# Antibody Fv design against chloroplastic 30S ribosomal protein S10

The target was chloroplastic 30S ribosomal protein S10 from Pentapetalae.

Target sequence: MAPKQKIRIKLRSYWVPSIEDSCKQILDAAKTTNAKTMDARFHLEIRTHQRLIDILYPTAQTIDSLMQLDLPAGVDVEVKL

Starting Fv, numbered sequentially along each chain: VH: QVQLVQSGAEVKKPGSSVKVSCKASGGSFRNSAISWVRQAPGQGLEWMGWIRVKYGTTNYAQKFQGRVIITADESSNTAYMELNSLKSEDTAVYYCAKFLRLFDGEYLSRSVIIPGIWGQGTMVTVSS VL: DIVLTQTPLSLPVSLGDQASISCRSSQSLLDSFGPDSLHWYLQKPGQSPKLLIYKISNRFSGVPDRFSGSGSGTDFTLKISRVEAEDLGVYFCSQDTGKLRTTFGAGTKLELK

This is the structural model for those sequences.
Amino acid sequence: MAPKQKIRIKLRSYWVPSIEDSCKQILDAAKTTNAKTMDARFHLEIRTHQRLIDILYPTAQTIDSLMQLDLPAGVDVEVKL
Amino acid sequence: QVQLVQSGAEVKKPGSSVKVSCKASGGSFRNSAISWVRQAPGQGLEWMGWIRVKYGTTNYAQKFQGRVIITADESSNTAYMELNSLKSEDTAVYYCAKFLRLFDGEYLSRSVIIPGIWGQGTMVTVSS
Amino acid sequence: DIVLTQTPLSLPVSLGDQASISCRSSQSLLDSFGPDSLHWYLQKPGQSPKLLIYKISNRFSGVPDRFSGSGSGTDFTLKISRVEAEDLGVYFCSQDTGKLRTTFGAGTKLELK
Repeated sequence: MAPKQKIRIKLRSYWVPSIEDSCKQILDAAKTTNAKTMDARFHLEIRTHQRLIDILYPTAQTIDSLMQLDLPAGVDVEVKL
Repeated sequence: QVQLVQSGAEVKKPGSSVKVSCKASGGSFRNSAISWVRQAPGQGLEWMGWIRVKYGTTNYAQKFQGRVIITADESSNTAYMELNSLKSEDTAVYYCAKFLRLFDGEYLSRSVIIPGIWGQGTMVTVSS
Repeated sequence: DIVLTQTPLSLPVSLGDQASISCRSSQSLLDSFGPDSLHWYLQKPGQSPKLLIYKISNRFSGVPDRFSGSGSGTDFTLKISRVEAEDLGVYFCSQDTGKLRTTFGAGTKLELK
């Protein structure tokens, strides 16, 4: 498996608006750099919300755009390359 | 380059209220959270509460619930902390702090969101 | 509630000494949102606290490499390899979880003998 074929971003938060805003920012960054995305939503377990976003075939511009995002406080972010 | 500048020192009587301001410059305010922490003379740091600016959501430490009100004004990039029913025990330096999102140096990491930029502090003295 | 216990509360040193400060958590600092969330702040005399080390061992921007952090589980250590005059002040360990809650230790005062 080659690095840079997929970036996996896991988002967790107690606050739905924050996680939705974070998802929108990530998807917009992927779209504007012509990367493809796959999105999965996990429902509440003990009052938490999770989203898993895979960005397929990210470019260097995609990675730069992701690094510059200003995600809301209260959203836990885990990035796996 | 991010700075937090707080309002000046205040002397208050017991039973009154104080409202401390915290003006942010040089960074994003809307997506940030602002924490308030106080320090009585010669004592440690005591967390009071926070506000998420964009959403207006707050969380207060139980000790201050019912006495503290934390607000934010996006148009002026300013957060406020109001403490009511002041007692002599409330004499302290009051700090605002902006949360930062920090990763370790690896892409396989989880972020932490912690107070990283602190204001200069505001001394509030409560005496008769 | 998680309680952070720092030892020692006062640490007298000579300039150039190695210094070691401990922080013990009443519980493991792992939660459902993230791994170990232990951080260190330095408050110099007359100043506000400043972030020193985050996530156990990561130096914040501008922090000299003579500062190092280590630990896991409930036991954490901050080390200063050679104390300089600018390092004097009170060191706080701190824990934060995914809810933006912050807990502080009582502090360790690093002071000249």

Every structure and outcome here reflects a computed view of the interface, not a laboratory measurement.

## The heavy-chain loops and their light-chain neighbors

In step 1, heavy K54D + light S32I was predicted to weaken binding relative to the template, meaning the best design so far (here the starting Fv). Heavy K54 had formed a salt bridge with target D21, and the light S32 backbone had hydrogen-bonded to target R12. The variant could not be placed reliably, but an aspartate facing target D21 plausibly turned attraction into repulsion.

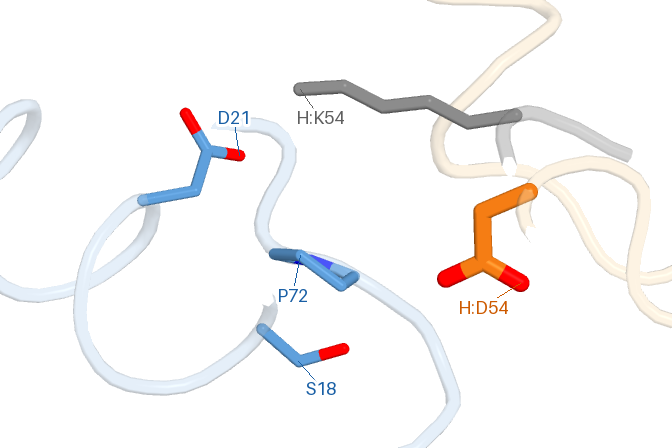
Heavy K54D near target S18, D21 and P72, with the old side chain gray, the new one orange and target residues blue. The close-ups each come from a single predicted structure, whose polar contacts are dashed; a bond that most other predictions lack is treated as absent in the text.

For step 2, modeling suggested that heavy S28Y + heavy L108D loosened binding. The serine had hydrogen-bonded to target D70, and the leucine had rested against target K80. No dependable pose emerged to distinguish the cost of added bulk from that of lost hydrophobic contact.

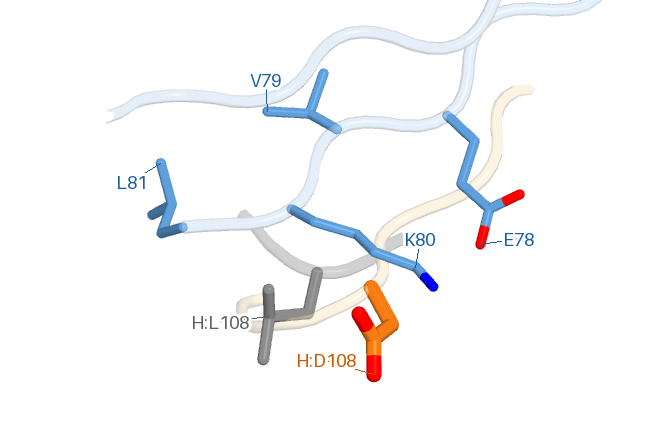
Heavy L108D beside target E78, V79, K80 and L81.

The step 3 variant, heavy R52I + light T97D, was predicted to be a weaker binder than the template. Heavy R52 had lain against target W15 and hydrogen-bonded to target S18 and the A73 backbone, while light T97 had no lasting contact. The new arrangement was uncertain, but an isoleucine side chain cannot donate those bonds.

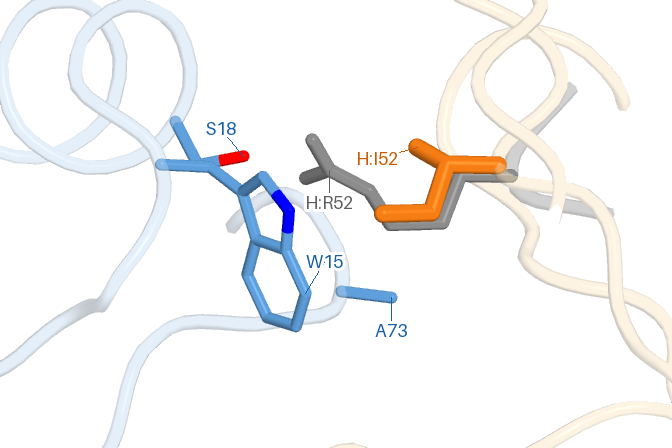
Heavy R52I among target W15, S18 and A73.

In step 4, heavy R101I + heavy I113A weakened predicted binding. The arginine had hydrogen-bonded to the backbone of target P72 and V75, and the isoleucine had covered target A73 and G74. Both holds on this loop probably suffered, although no trustworthy pose showed it.

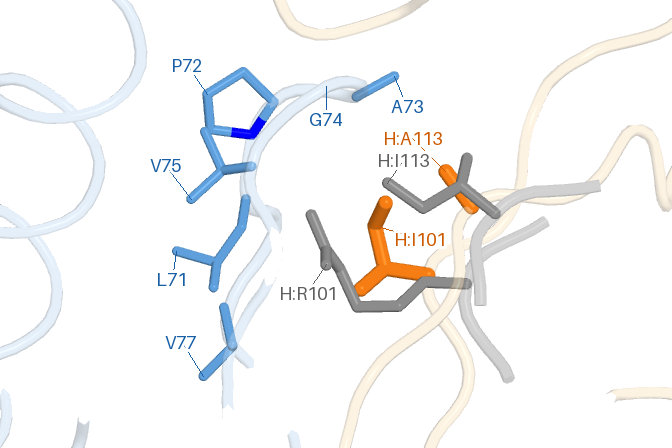
Heavy R101I + heavy I113A around target L71 through V75.

## Heavy CDR-H3, CDR-H1 and the light-chain loops

Modeling of step 5 suggested that heavy R110N + light L100A loosened binding greatly. Heavy R110 had formed a salt bridge with target E78, despite lying near the positive target R12, and light L100 had packed against target A73 and G74. The variant found no clear placement; lost charge and reduced hydrophobic cover were both plausible causes.

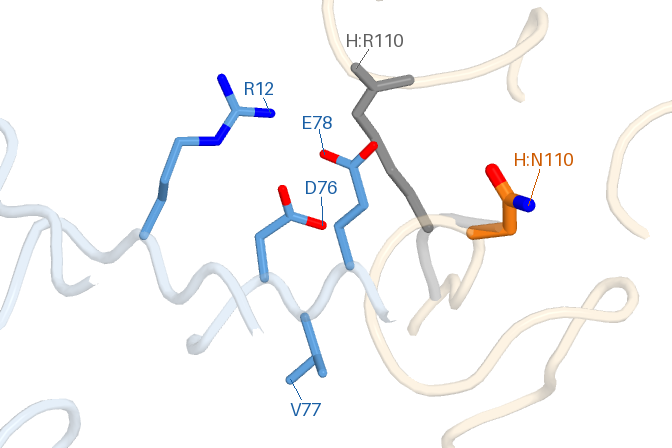
Heavy R110N, overlaid on the earlier pose, near target R12 and E78.

In step 6, heavy S28I + heavy R110G gave a much weaker predicted binder. The replacements removed the side chains that had bonded to target D70 and E78, respectively, and left the pose unresolved. This second large loss suggested that heavy R110 mattered, though it was never replaced alone.

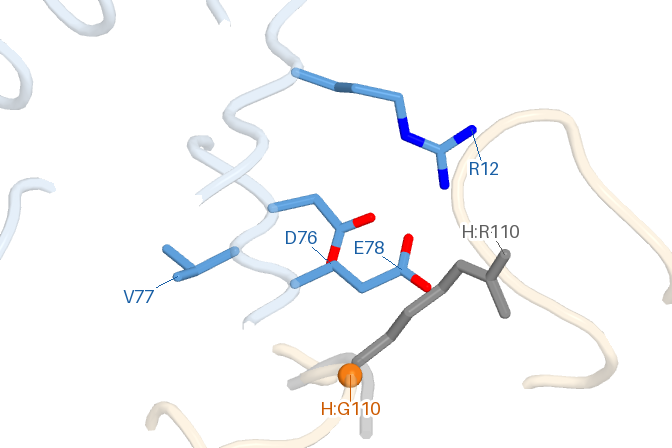
Heavy R110G near target R12, D76, V77 and E78.

In step 7, heavy Y107E + light S32T left predicted binding about unchanged and was not kept. The glutamate gave up the tyrosine's contact with target L81, while light T32 hydrogen-bonded to target Y14 in place of the earlier bond to target R12. Heavy L108 gained packing against target M67 and V79, but heavy R110 lost its salt bridge, so that bridge alone seemed dispensable.

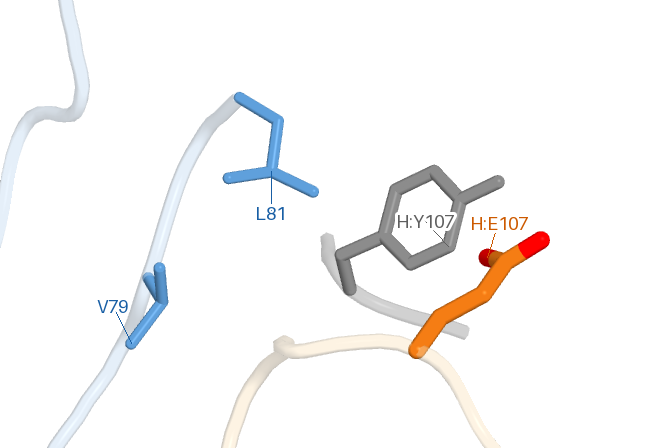
Heavy Y107E beside target V79 and L81.

For step 8, the calculation indicated that heavy S28D + light F33Y loosened binding sharply. Light F33 had nestled among target R12, S13, Y14 and T48. With no reliable new pose, the possible causes included crowding by the added hydroxyl and repulsion between heavy D28 and target D70, the serine's former partner.

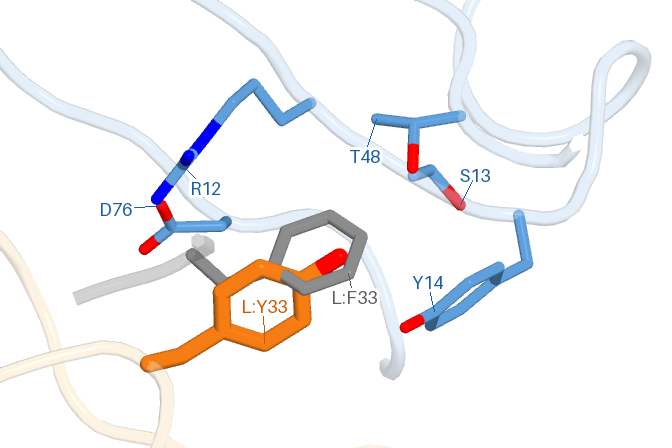
Light F33Y among target R12, S13, Y14 and T48.

The step 9 variant, heavy S28P + light L100E, was computed to be the weaker binder. Its placement was uncertain, but proline lacks the hydroxyl that had bonded to target D70. Glutamate also brought a charge to where leucine had covered target A73 and G74, which offer no countercharge.

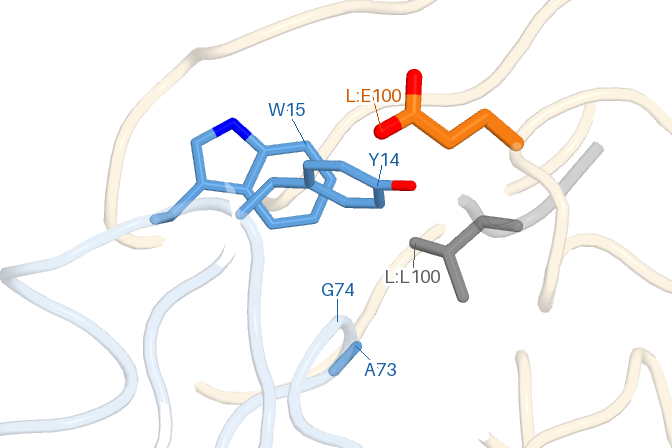
Light L100E, overlaid on the earlier pose, near target W15, A73 and G74.

In step 10, heavy L108M + light L100V greatly weakened predicted binding. The heavy leucine had touched target K80, and the light leucine target A73 and G74. No convincing pose resulted, and the old contacts did not explain so large a loss from conservative replacements.

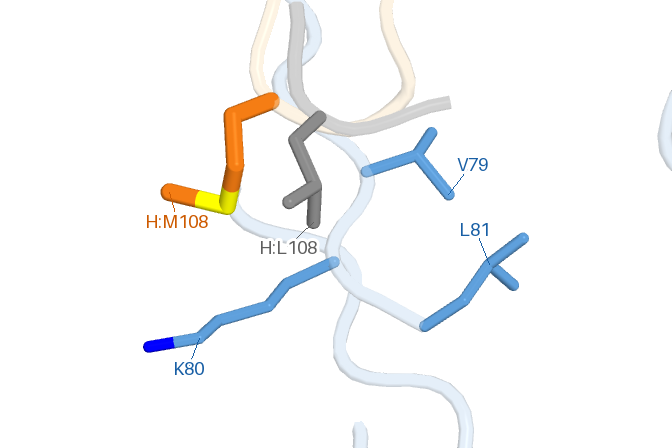
Heavy L108M beside target V79, K80 and L81.

The modeled complex in step 11 suggested that heavy I113V + light F33Y made little difference to binding, so the template stayed. The valine retained only target A73 and the tyrosine only target R12, while heavy L108 and R110 changed contacts as in step 7. Tolerance of the tyrosine here pointed to heavy S28D as the likelier problem in step 8.

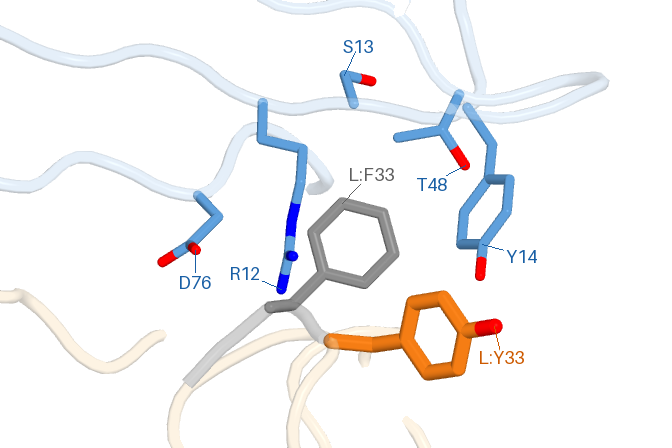
Light F33Y near target R12, Y14, T48 and D76.

## Heavy CDR-H2 and light CDR-L3

In step 12, heavy K54R + heavy L100I gave a stronger predicted binder and became the template. Heavy R54 kept the salt bridge to target D21 and added packing against it, plausibly because its broad guanidinium group suited this exposed helix residue. Heavy Y55 gained packing and a hydrogen bond there too, and heavy R101 reached the target L71 backbone, although heavy N31 lost some contact with target D70. Heavy position 100 had no persistent contact before or after, but an indirect contribution remained possible.

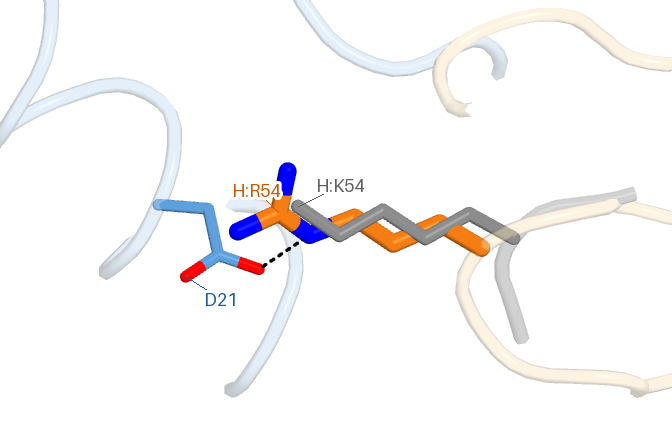
Heavy K54R facing target D21.

In step 13, heavy Y107S + light G98R left computed binding essentially the same and was not carried forward. Light R98 packed against target Y14, which the glycine had only grazed, while heavy S107 lost the contact with target L81. The two effects may have canceled.

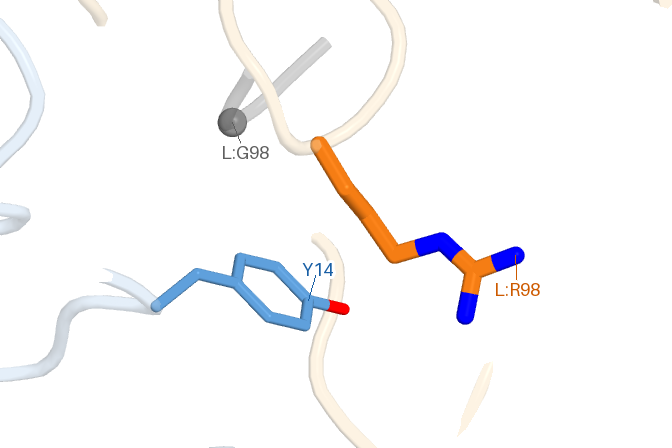
Light G98R beside target Y14.

For step 14, the modeled complex suggested that heavy V53P + light G98R tightened binding, and both replacements joined the template. Light R98 again lay against target Y14, despite the like charge of target R12 nearby. Heavy N31 recovered its contacts with target D70, while heavy R101 and I113 lost some of theirs. Neither residue at heavy position 53 steadily touched the target. Proline may have shaped the loop, or retaining heavy Y107 may have let the arginine's benefit show.

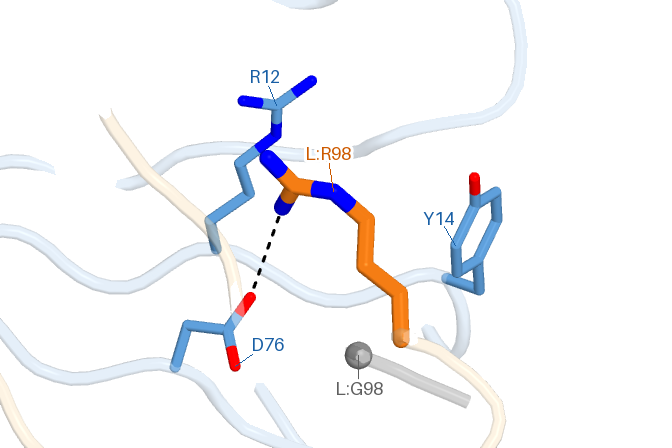
Light G98R near target R12, Y14 and D76.

## The target's C-terminal strand

The step 15 variant, heavy L108T + heavy S109I, was predicted to be the stronger binder and became the template. Heavy position 108 shifted its packing from target M67 and V79 to target E78 and K80. Heavy I109 kept the backbone bond to target V79 and added packing against target L81. Heavy Y107 gained a backbone bond to target L81, though heavy F103 lost contact with target V77. Threonine and isoleucine are beta-branched and favor extended backbones, so together they may have improved the strand pairing.

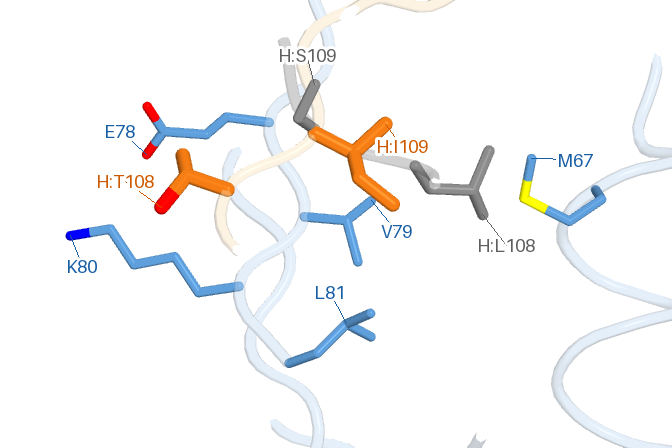
Heavy L108T + heavy S109I near target M67 and E78 through L81.

In step 16, heavy S111R + light F33Q weakened predicted binding. Heavy S111 had hydrogen-bonded to the target V77 backbone through both main chain and side chain, whereas arginine merely leaned on that residue. Glutamine lost the phenylalanine's packing against target R12, D76 and E78, and heavy R110 stopped packing against target E78. Either replacement could have accounted for the decline.

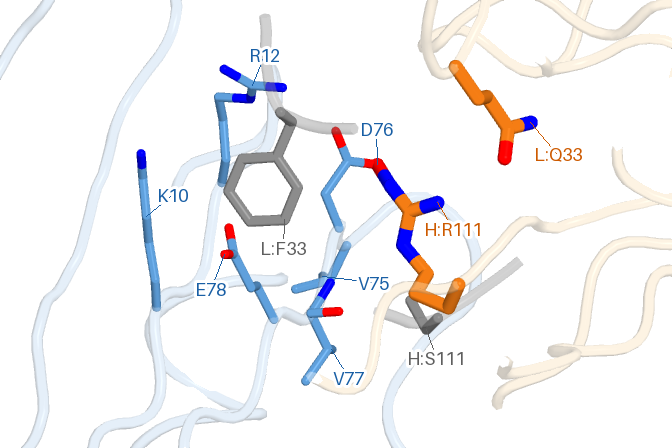
Heavy S111R + light F33Q near target R12, D76, V77 and E78.

## The target helix and neighboring loop

The modeled complex in step 17 suggested that heavy A33M + heavy R54K loosened binding greatly. Methionine pressed against target A73, which alanine had scarcely reached, and lysine kept the salt bridge to target D21 without the packing. Heavy Y55, light R98 and light L100 lost packing against target D21, Y14 and A73, respectively. Such scattered losses suggested that methionine wedged the interface apart, although its effect was not separated from the lysine's.

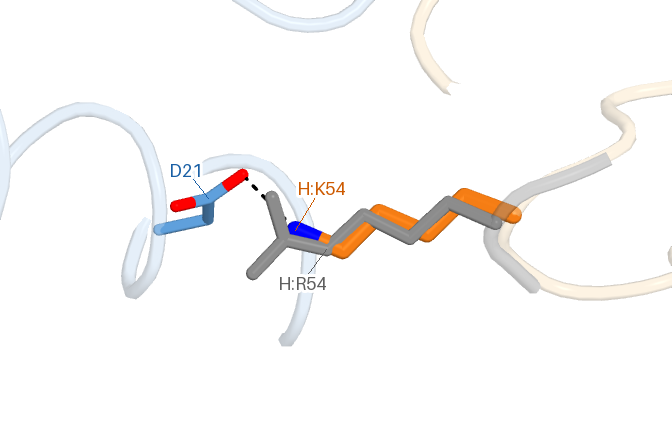
Heavy R54K facing target D21.

## The whole interface

The best design came from step 15 and carried heavy V53P + K54R + L100I + L108T + S109I with light G98R. Its predicted binding was far better than that of the starting Fv, with moderate confidence in the modeled interface.

Final Fv: VH: QVQLVQSGAEVKKPGSSVKVSCKASGGSFRNSAISWVRQAPGQGLEWMGWIRPRYGTTNYAQKFQGRVIITADESSNTAYMELNSLKSEDTAVYYCAKFIRLFDGEYTIRSVIIPGIWGQGTMVTVSS VL: DIVLTQTPLSLPVSLGDQASISCRSSQSLLDSFGPDSLHWYLQKPGQSPKLLIYKISNRFSGVPDRFSGSGSGTDFTLKISRVEAEDLGVYFCSQDTRKLRTTFGAGTKLELK

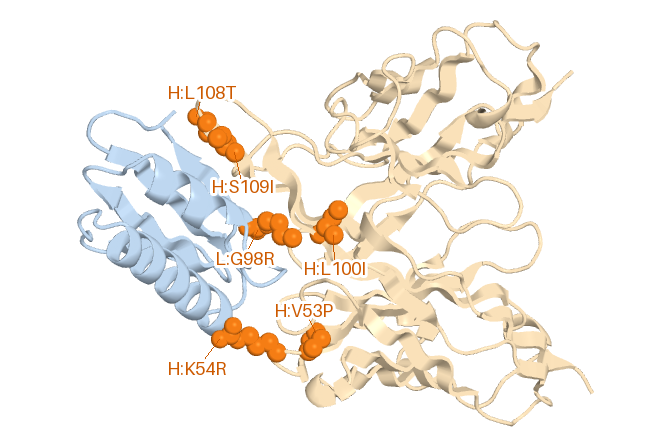
The final complex, with the target pale blue, the binder pale orange and side chains changed from the start as orange spheres.

Along target V77 to L81, the predictions favored backbone pairing through heavy Y107, I109 and S111, with beta-branched residues at heavy 108 and 109 and arginine at heavy 110 facing target E78. Around target W15 and the adjoining helix, they favored aromatic heavy W50 and Y55, with arginines at heavy 52 and 54 reaching target S18 and D21.

The target loop from D70 to V75 was best served by hydrogen bonds from heavy S28, N31 and R101 and by hydrophobic cover from heavy I113 and light L100. An aromatic residue at light 33 met target R12, while the long side chains of light R98 and K99 lay against target Y14.

The predictions disfavored variants that put acids opposite target D21 or D70, removed the arginines at heavy 52, 101 or 110, replaced light L100, or added bulk at heavy 33 or 111. Because every step paired two replacements, these single-position preferences remained inferences.